Substitutions in an antibody Fv directed at the regulatory protein RecX

The target was RecX from a Crocinitomicaceae bacterium, possibly a single domain of the protein: MEWKEKIRHWCARCERSRSETKSKLNSLIASPREADEFLEILEKEGFINEERFMRAFIHDHFKLKNWGPRKLYHALLKKGCESHQIEENLALITPKEVRNALNQTIALRFTLYPDEHKTHRERLIRYLQNRGYTLDNILSALSRL

The starting binder was an antibody Fv with these variable domains: VH: QVQLVQSGAEVKKPGSSVKVSCKASGGSVRDLVISWVRQAPGQGLEWMGWIIPKFGLTNYAQKFQGRVIITADESSNTAYMELNSLKSEDTAVYYCAKLESEEPKLPYKQPSWWFAIWGQGTMVTVSS VL: DIVLTQTPLSLPVSLGDQASISCRSSQSLDGFLGNNGVHWYLQKPGQSPKLLIYKVSKRYSGVPDRFSGSGSGTDFTLKISRVEAEDLGVYFCSQGNLESPFTFGAGTKLELK

Predicted structure:
Amino acid sequence: MEWKEKIRHWCARCERSRSETKSKLNSLIASPREADEFLEILEKEGFINEERFMRAFIHDHFKLKNWGPRKLYHALLKKGCESHQIEENLALITPKEVRNALNQTIALRFTLYPDEHKTHRERLIRYLQNRGYTLDNILSALSRL
Amino acid sequence: QVQLVQSGAEVKKPGSSVKVSCKASGGSVRDLVISWVRQAPGQGLEWMGWIIPKFGLTNYAQKFQGRVIITADESSNTAYMELNSLKSEDTAVYYCAKLESEEPKLPYKQPSWWFAIWGQGTMVTVSS
Amino acid sequence: DIVLTQTPLSLPVSLGDQASISCRSSQSLDGFLGNNGVHWYLQKPGQSPKLLIYKVSKRYSGVPDRFSGSGSGTDFTLKISRVEAEDLGVYFCSQGNLESPFTFGAGTKLELK
């Protein structure tokens, strides 16, 4: 089947969420029942795995891009992952790792807006919140400057 | 131990403003998180907003946004709450309180905050 | 906004009774976005509220061990093992953090029969 090979190739290119794969299948075939059945086949064959997707997503966005845990949570929720499973994966991130990612985010921000913590403090705080860090973490980091 | 002592009772007319003071002792107001909470006669507690003086950061309950101004003055070690455009339903006892928290075990989680130390309250009566 | 529903609103007791007060939240307080439970206060007549229990079950300094708190998720309970005259007043629960509104339960009046 042409569409079966097409979806397998699409899944092989990168980790895909179950929800994203279901949406792709629905674009390729008209039958929701057949899409759901083939989605289970893809899982059994290992083309998709929700835990593997979440770990890859966290690596790509937390380790490489310094997204804070709250941004990771909401992004994974939008990808169709279950809240409890997201929490289990985010609990593996250590306090030290969160502090380090936040410090790196602040340092990079200061290359564009030096002294923002003194001149435009509320703007800096909102930027860091939008990057997924809690206000408590942000204030703690700023108190050490 | 931090203590909070508030200014005396006030009687105000509708449309006017009130500014209630909250003087800290046993610590610097700069190092505190101060919240304002009110209680209408015979009613429950209603959160109004807080200030973190170290950062000049405030947050107001939506109900009071645009009418409330919370400030702190380090030189007098005093926090203030100003409520403008007073109405009869603003008749209440106004409390300042010190907010406290603990670092959560999972540092990406938002810590909970509680009202650890309260001022004695300031009765504000709005009547024509 | 997270709504805290206290029951009962009035709790008549005799001195020496056990008392139990419920606080139910409109959303779980245990999840990723949760606030780590509720906190409990006593307001005696003519006084400001005083903190009794924070983070569900921790007694604040000077609070007698006859006060205990428990619960998780949406359901929280304050218990008094033997009510004394000084325990009479209105009990409030609260929840909150710096990024969302603080809210209180409506109160439970502990009073003599």
């Amino acid at each position: 089947m042409e569409w079966k090979e097409k979806i397998r190739h699409w899944c092989a290119r990168c980790e895909r969420s179950r929800s994203e794969t279901k949406s792709k299948l629905n674009s390729l075939i008209a039958s929701p029942r057949e899409a759901d059945e083939f989605l289970e086949i893809l899982e059994k064959e290992g083309f998709i795995n929700e835990e593997r997707f979440m770990r890859a997503f966290i690596h790509d966005h937390f380790k490489l891009k310094n997204w804070g845990p709250r941004k990771l949570y909401h992004a994974l929720l939008k990808k169709g992952c279950e809240s409890h499973q997201i929490e289990e994966n985010l609990a593996l991130i250590t306090p030290k790792e969160v502090r380090n990612a936040l410090n790196q985010t602040i340092a990079l921000r200061f290359t564009l807006y030096p002294d923002e913590h003194k001149t435009h403090r509320e703007r800096l705080i909102r930027y860091l919140q939008n990057r997924g860090y809690t206000l408590d973490n942000i204030l703690s980091a700023l108190s050490r400057l | 131990q931090v203590q909070l002592v508030q200014s005396g009772a006030e009687v105000k007319k509708p449309g006017s403003s009130v500014k209630v003071s909250c003087k800290a002792s046993g610590g610097s107001v700069r190092d505190l998180v101060i919240s304002w909470v009110r209680q209408a006669p015979g009613q429950g507690l209603e959160w109004m907003g807080w200030i973190i003086p170290k950062f000049g950061l405030t947050n107001y309950a939506q109900k009071f946004q645009g009418r409330v101004i919370i400030t702190a003055d380090e030189s007098s070690n005093t926090a203030y709450m100003e409520l403008n455009s007073l109405k009869s339903e603003d008749t209440a006892v106004y409390y300042c309180a010190k907010l406290e928290s603990e670092e959560p075990k999972l540092p990406y989680k938002q810590p909970s905050w509680w009202f650890a130390i309260w001022g004695q309250g300031t009765m504000v009566t709005v009547s024509s | 906004d997270i709504v805290l529903t206290q029951t009962p609103l009035s709790l008549p007791v005799s001195l020496g009774d056990q008392a139990s007060i419920s606080c139910r939240s409109s959303q779980s307080l245990d999840g990723f976005l949760g606030n780590n439970g509720v906190h409990w206060y006593l307001q005696k007549p003519g006084q400001s509220p005083k903190l009794l229990i924070y983070k569900v079950s921790k007694r604040y300094s000077g609070v007698p061990d006859r006060f205990s708190g428990s619960g998780s998720g949406t359901d929280f309970t304050l218990k008094i093992s033997r009510v004394e005259a000084e325990d009479l007043g209105v009990y409030f629960c609260s929840q909150g953090n710096l990024e969302s509104p603080f809210t209180f339960g409506a109160g439970t009046k502990l009073e003599l029969k």

The site was largely helical. Heavy-chain F55 and L57, in CDR-H2, lay against a patch formed by target R121, I125, L139, L142 and S143. CDR-H3 reached target P69, L90 and A91 through L106 and Y108, and target D136 through P111 and W113. Light-chain F32 rested on target R70, Y73 and E87, while light-chain E99 hydrogen-bonded to target Q129 and the backbone of L135.

Every structure and binding outcome described here was computed, and none was measured. Residues are numbered sequentially along each chain, not by an antibody convention. Each step was made on, and compared with, the best design so far, called the reference.

The first step, heavy-chain F55L + light-chain F32T, left predicted binding unchanged, and the starting design remained the reference. Leucine kept the backbone hydrogen bond to target R121 and the packing on L139, L142 and S143, losing only the packing on R121. Threonine gave up target R70 but still met Y73 and hydrogen-bonded to E87. Neither aromatic ring therefore seemed indispensable.

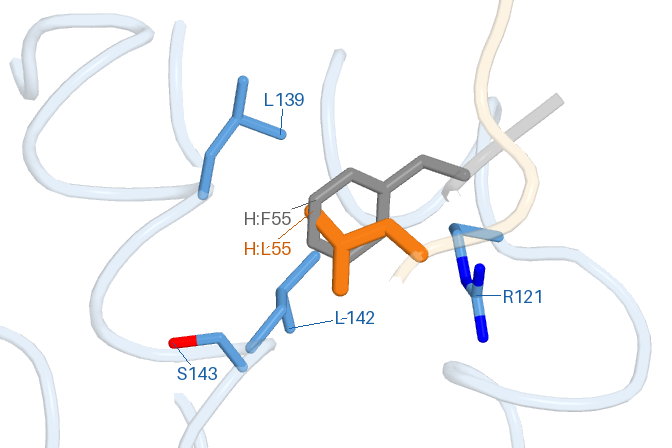
Heavy-chain F55L beside target R121, L139, L142 and S143, with the old side chain gray, the new one orange and target residues blue. Throughout, dashed lines are the polar contacts of just the one model drawn; the discussion ignores those that don't recur across predictions.

Heavy-chain W50T also ranked level with the reference and was not retained. Neither tryptophan nor threonine made steady contact with the target, which probably explains the tolerance. A salt bridge appeared between light-chain E99 and target R70, without evident benefit.

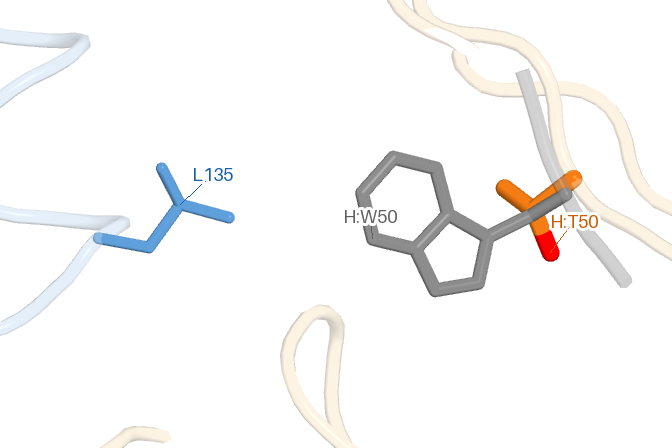
Heavy-chain W50T, shown with target L135.

Heavy-chain L57I + light-chain L33F scored about the same and was set aside. Isoleucine packed on target L139 where leucine had met I125. At light-chain 33, a marginal contact became packing on target R70 and Y73, but neighboring F32 lost its packing on R70 and its backbone bond to E87. Gains and losses may have cancelled.

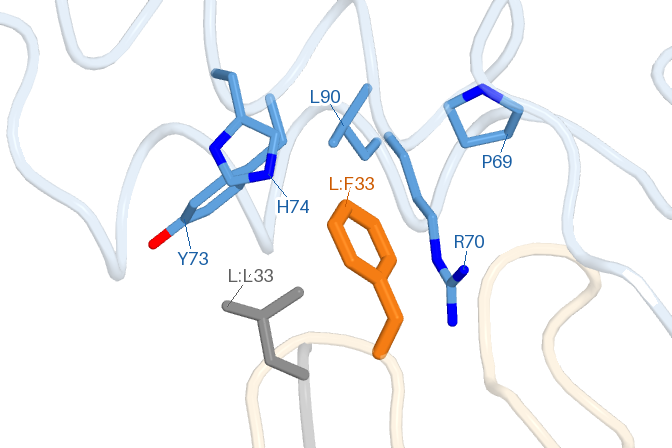
Light-chain L33F among target P69, R70, Y73, H74 and L90.

With light-chain L98H, predicted binding was greatly reduced. Leucine had only grazed target L135, D136 and L139; histidine packed on L135, and light-chain E99 lost its bond to target Q129. That bond had also vanished in harmless steps, so the contacts do not explain the penalty. The position may accommodate a polar ring poorly.

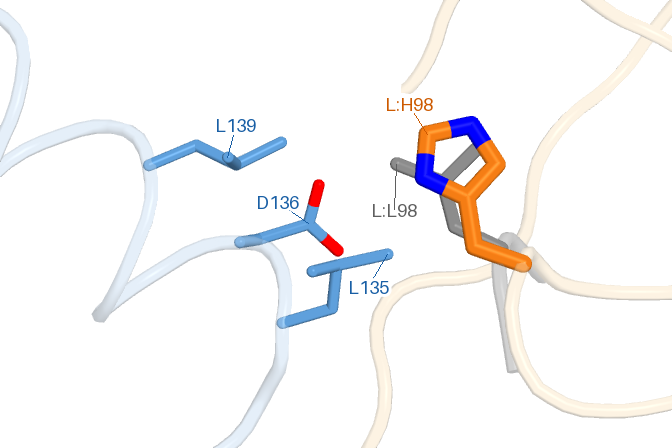
Light-chain L98H near target L135, D136 and L139.

Heavy-chain L57H ranked far worse than the reference. Leucine had packed on target I125, whereas the histidine variant could not be placed reliably on the target. Since isoleucine had been tolerated, this hydrophobic surface appears to prefer an aliphatic partner.

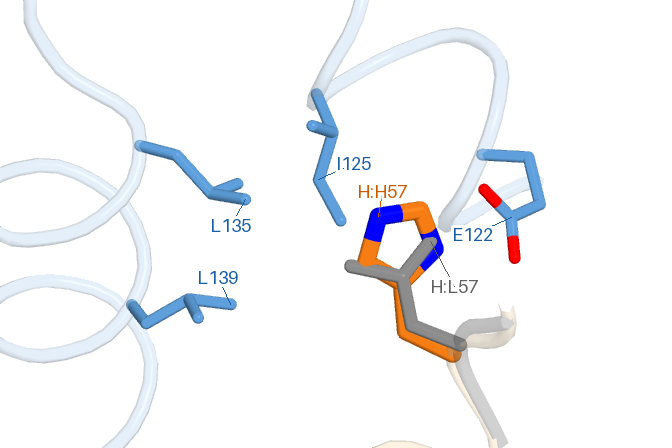
Heavy-chain L57H with target E122, I125, L135 and L139.

Light-chain G31N + L98F was predicted to destabilize the complex severely. The original residues had made only glancing contacts, G31 with target E87 and L98 around target L135, and the variant had no dependable binding geometry. Loss of glycine's backbone freedom or crowding by the ring could each have been responsible.

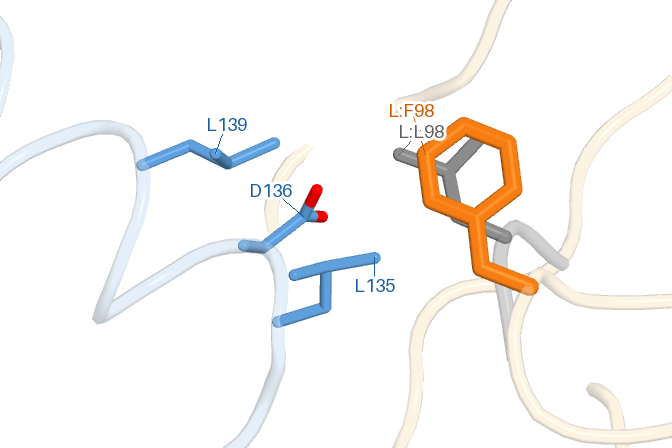
Light-chain L98F beside target L135, D136 and L139.

Heavy-chain L106V + light-chain L98F scored far below the reference. Heavy-chain L106 had packed on target A91, which a shorter valine might struggle to reach, but the modelled complex was too uncertain to show this. The recurrence of L98F cast suspicion on it without isolating its effect.

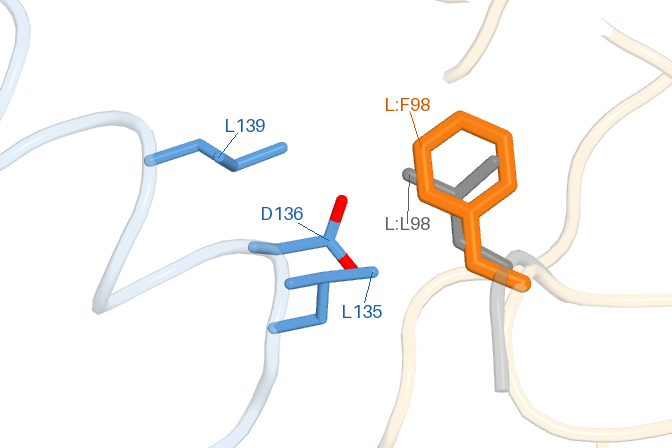
Light-chain L98F, from the pair with heavy-chain L106V, against target L135, D136 and L139.

Heavy-chain W113R was predicted to stabilize the complex and became the reference. Tryptophan had packed on and hydrogen-bonded to target D136; arginine formed a salt bridge with it. Heavy-chain Q110 also gained bonds to the backbone of target L135 and D136, although these had appeared in the first step without benefit. Charge complementarity with the aspartate is thus the likeliest explanation.

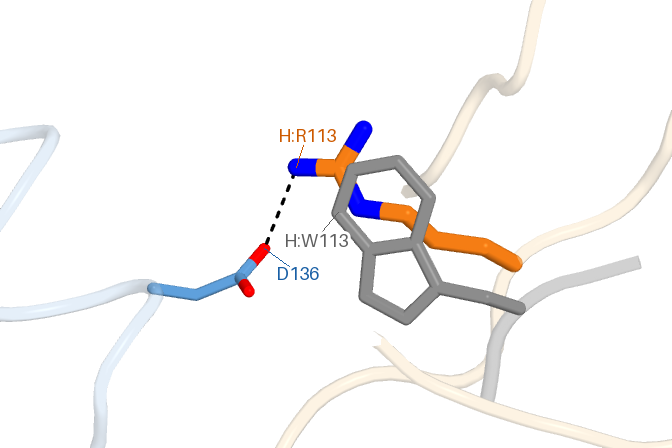
Heavy-chain W113R opposite target D136.

Heavy-chain F55D + light-chain L98R was far inferior by the score. Both new residues formed salt bridges, aspartate with target R121 and arginine with target D136. However, the packing of F55 on target R121, L139, L142 and S143 disappeared, as did a salt bridge from heavy-chain E103 to target R99. The new charge pairs apparently could not repay these losses, though the light-chain substitution may have been costly in itself.

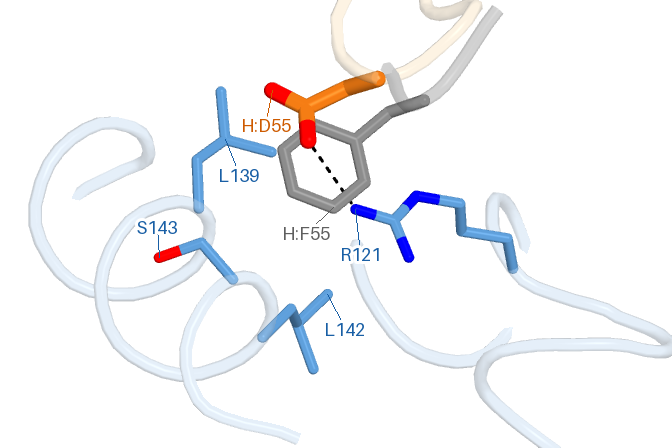
Heavy-chain F55D beside target R121, L139, L142 and S143.

Light-chain L33Y + N35G improved predicted binding, and both substitutions were carried forward. Neither position had held a steady target contact in the reference. Tyrosine now packed on target R70 and H74, with a backbone hydrogen bond to the former and a further hydrogen bond to the latter, while glycine stayed clear. The earlier phenylalanine had not bonded to H74, suggesting a role for the hydroxyl, but an effect of glycine on the loop cannot be excluded.

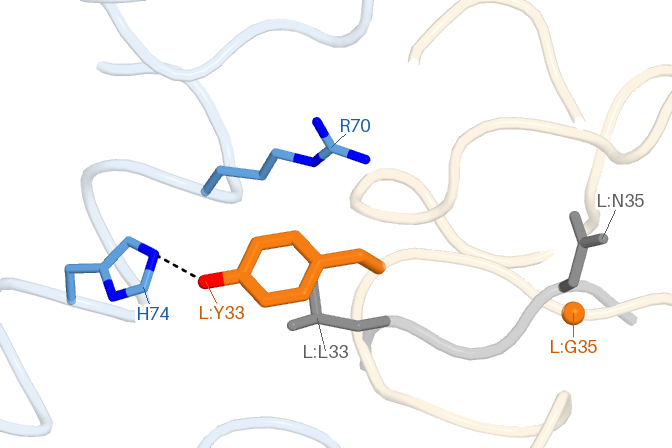
Light-chain L33Y + N35G, with target R70 and H74.

Heavy-chain I52L + P104S ranked better and was adopted as the reference. Residue 52 merely brushed target L139 before and after, and residue 104 had no steady contact in either form. The contacts offer no explanation, and neither substitution can be credited alone.

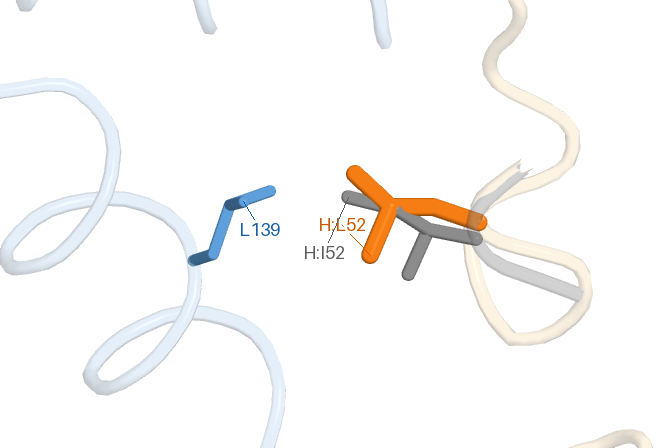
Heavy-chain I52L near target L139.

For heavy-chain G56P + Y108D, predicted binding fell sharply. Proline, like glycine, scarcely reached target R121. Tyrosine had packed on target E87 and L90; aspartate kept L90 and a backbone bond to target R70, but brought a negative charge close to E87. Repulsion there, or proline's constraint on CDR-H2, may have outweighed a new salt bridge between heavy-chain K109 and target E87.

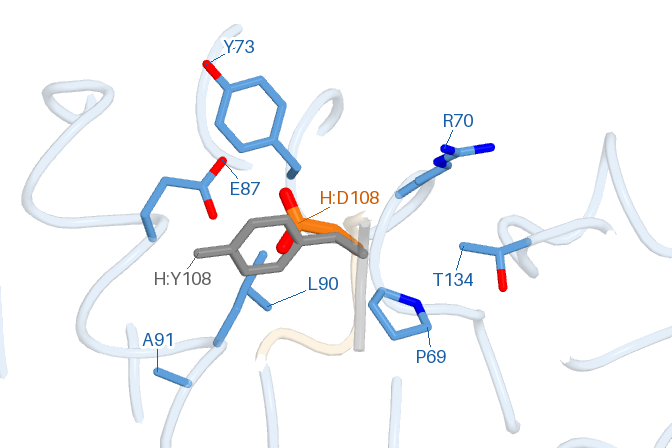
Heavy-chain Y108D among target P69, R70, Y73, E87, L90, A91 and T134.

Heavy-chain F55S + light-chain E99F scored far below the reference, and no trustworthy arrangement of the complex emerged. Serine is probably too small and polar to cover the target's L139 and L142. Phenylalanine cannot reproduce the salt bridge that E99 had made with target R70, so either substitution could have sufficed.

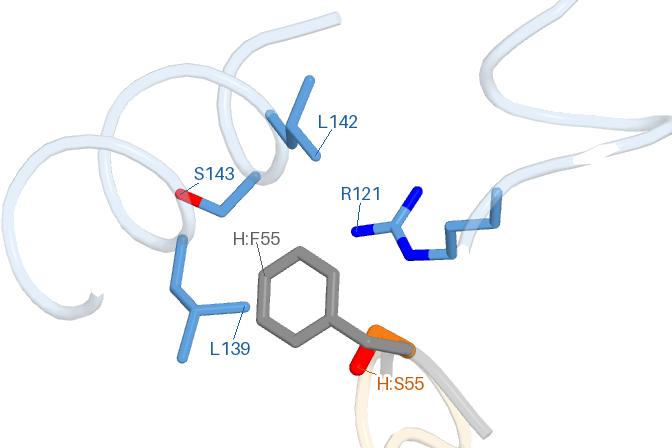
Heavy-chain F55S with target R121, L139, L142 and S143.

Heavy-chain L106E + light-chain F32S ranked much worse. Glutamate lost the packing of leucine on target A91, and serine kept Y73 but not R70 or E87. Threonine at light-chain 32 had been tolerated while still engaging E87, so the penalty may reflect losing that contact, placing a charge near the nonpolar A91, or both.

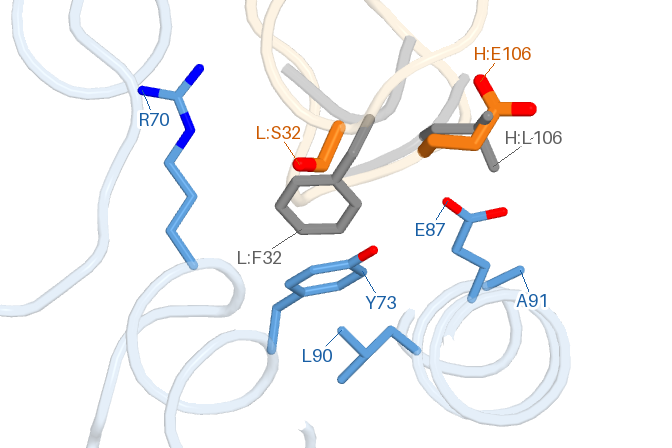
Light-chain F32S and heavy-chain L106E, with target R70, Y73, E87, L90 and A91.

The best design overall carried heavy-chain I52L + P104S + W113R and light-chain L33Y + N35G. It ranked far better than the start and had a confidently predicted interface: VH: QVQLVQSGAEVKKPGSSVKVSCKASGGSVRDLVISWVRQAPGQGLEWMGWILPKFGLTNYAQKFQGRVIITADESSNTAYMELNSLKSEDTAVYYCAKLESEESKLPYKQPSRWFAIWGQGTMVTVSS VL: DIVLTQTPLSLPVSLGDQASISCRSSQSLDGFYGGNGVHWYLQKPGQSPKLLIYKVSKRYSGVPDRFSGSGSGTDFTLKISRVEAEDLGVYFCSQGNLESPFTFGAGTKLELK

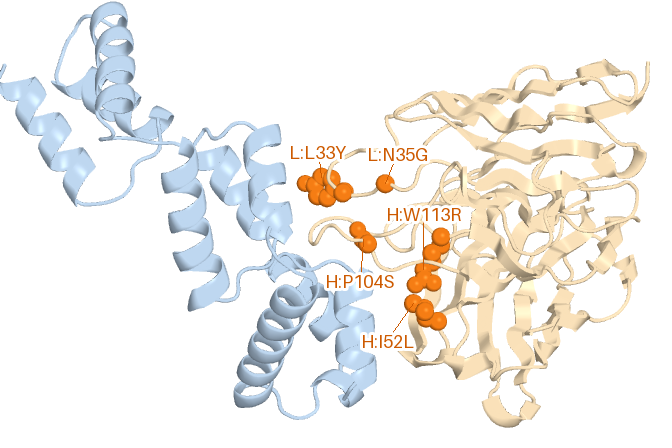
The whole final complex, with the target pale blue, the binder pale orange and side chains that differ from the start as orange spheres.

For this target, the predictions favor nonpolar side chains at heavy-chain 55 and 57, phenylalanine or leucine at the first and leucine or isoleucine at the second, covering the patch around target I125, L139 and L142. They favor arginine at heavy-chain 113 against target D136. Around target R70, Y73, H74 and E87, they favor light-chain F32, Y33 (tested together with G35) and E99. Heavy-chain L106 and Y108 supply packing on target A91 and L90, and heavy-chain E103 pairs with target R99.

The predictions argue against histidine at heavy-chain 57 and against replacing light-chain L98, where every variant fared badly despite the slight contact of leucine. On the weaker evidence of paired substitutions, they also disfavor small polar or acidic residues at heavy-chain 55, acidic residues at heavy-chain 106 and 108, and salt bridges gained at the expense of hydrophobic packing.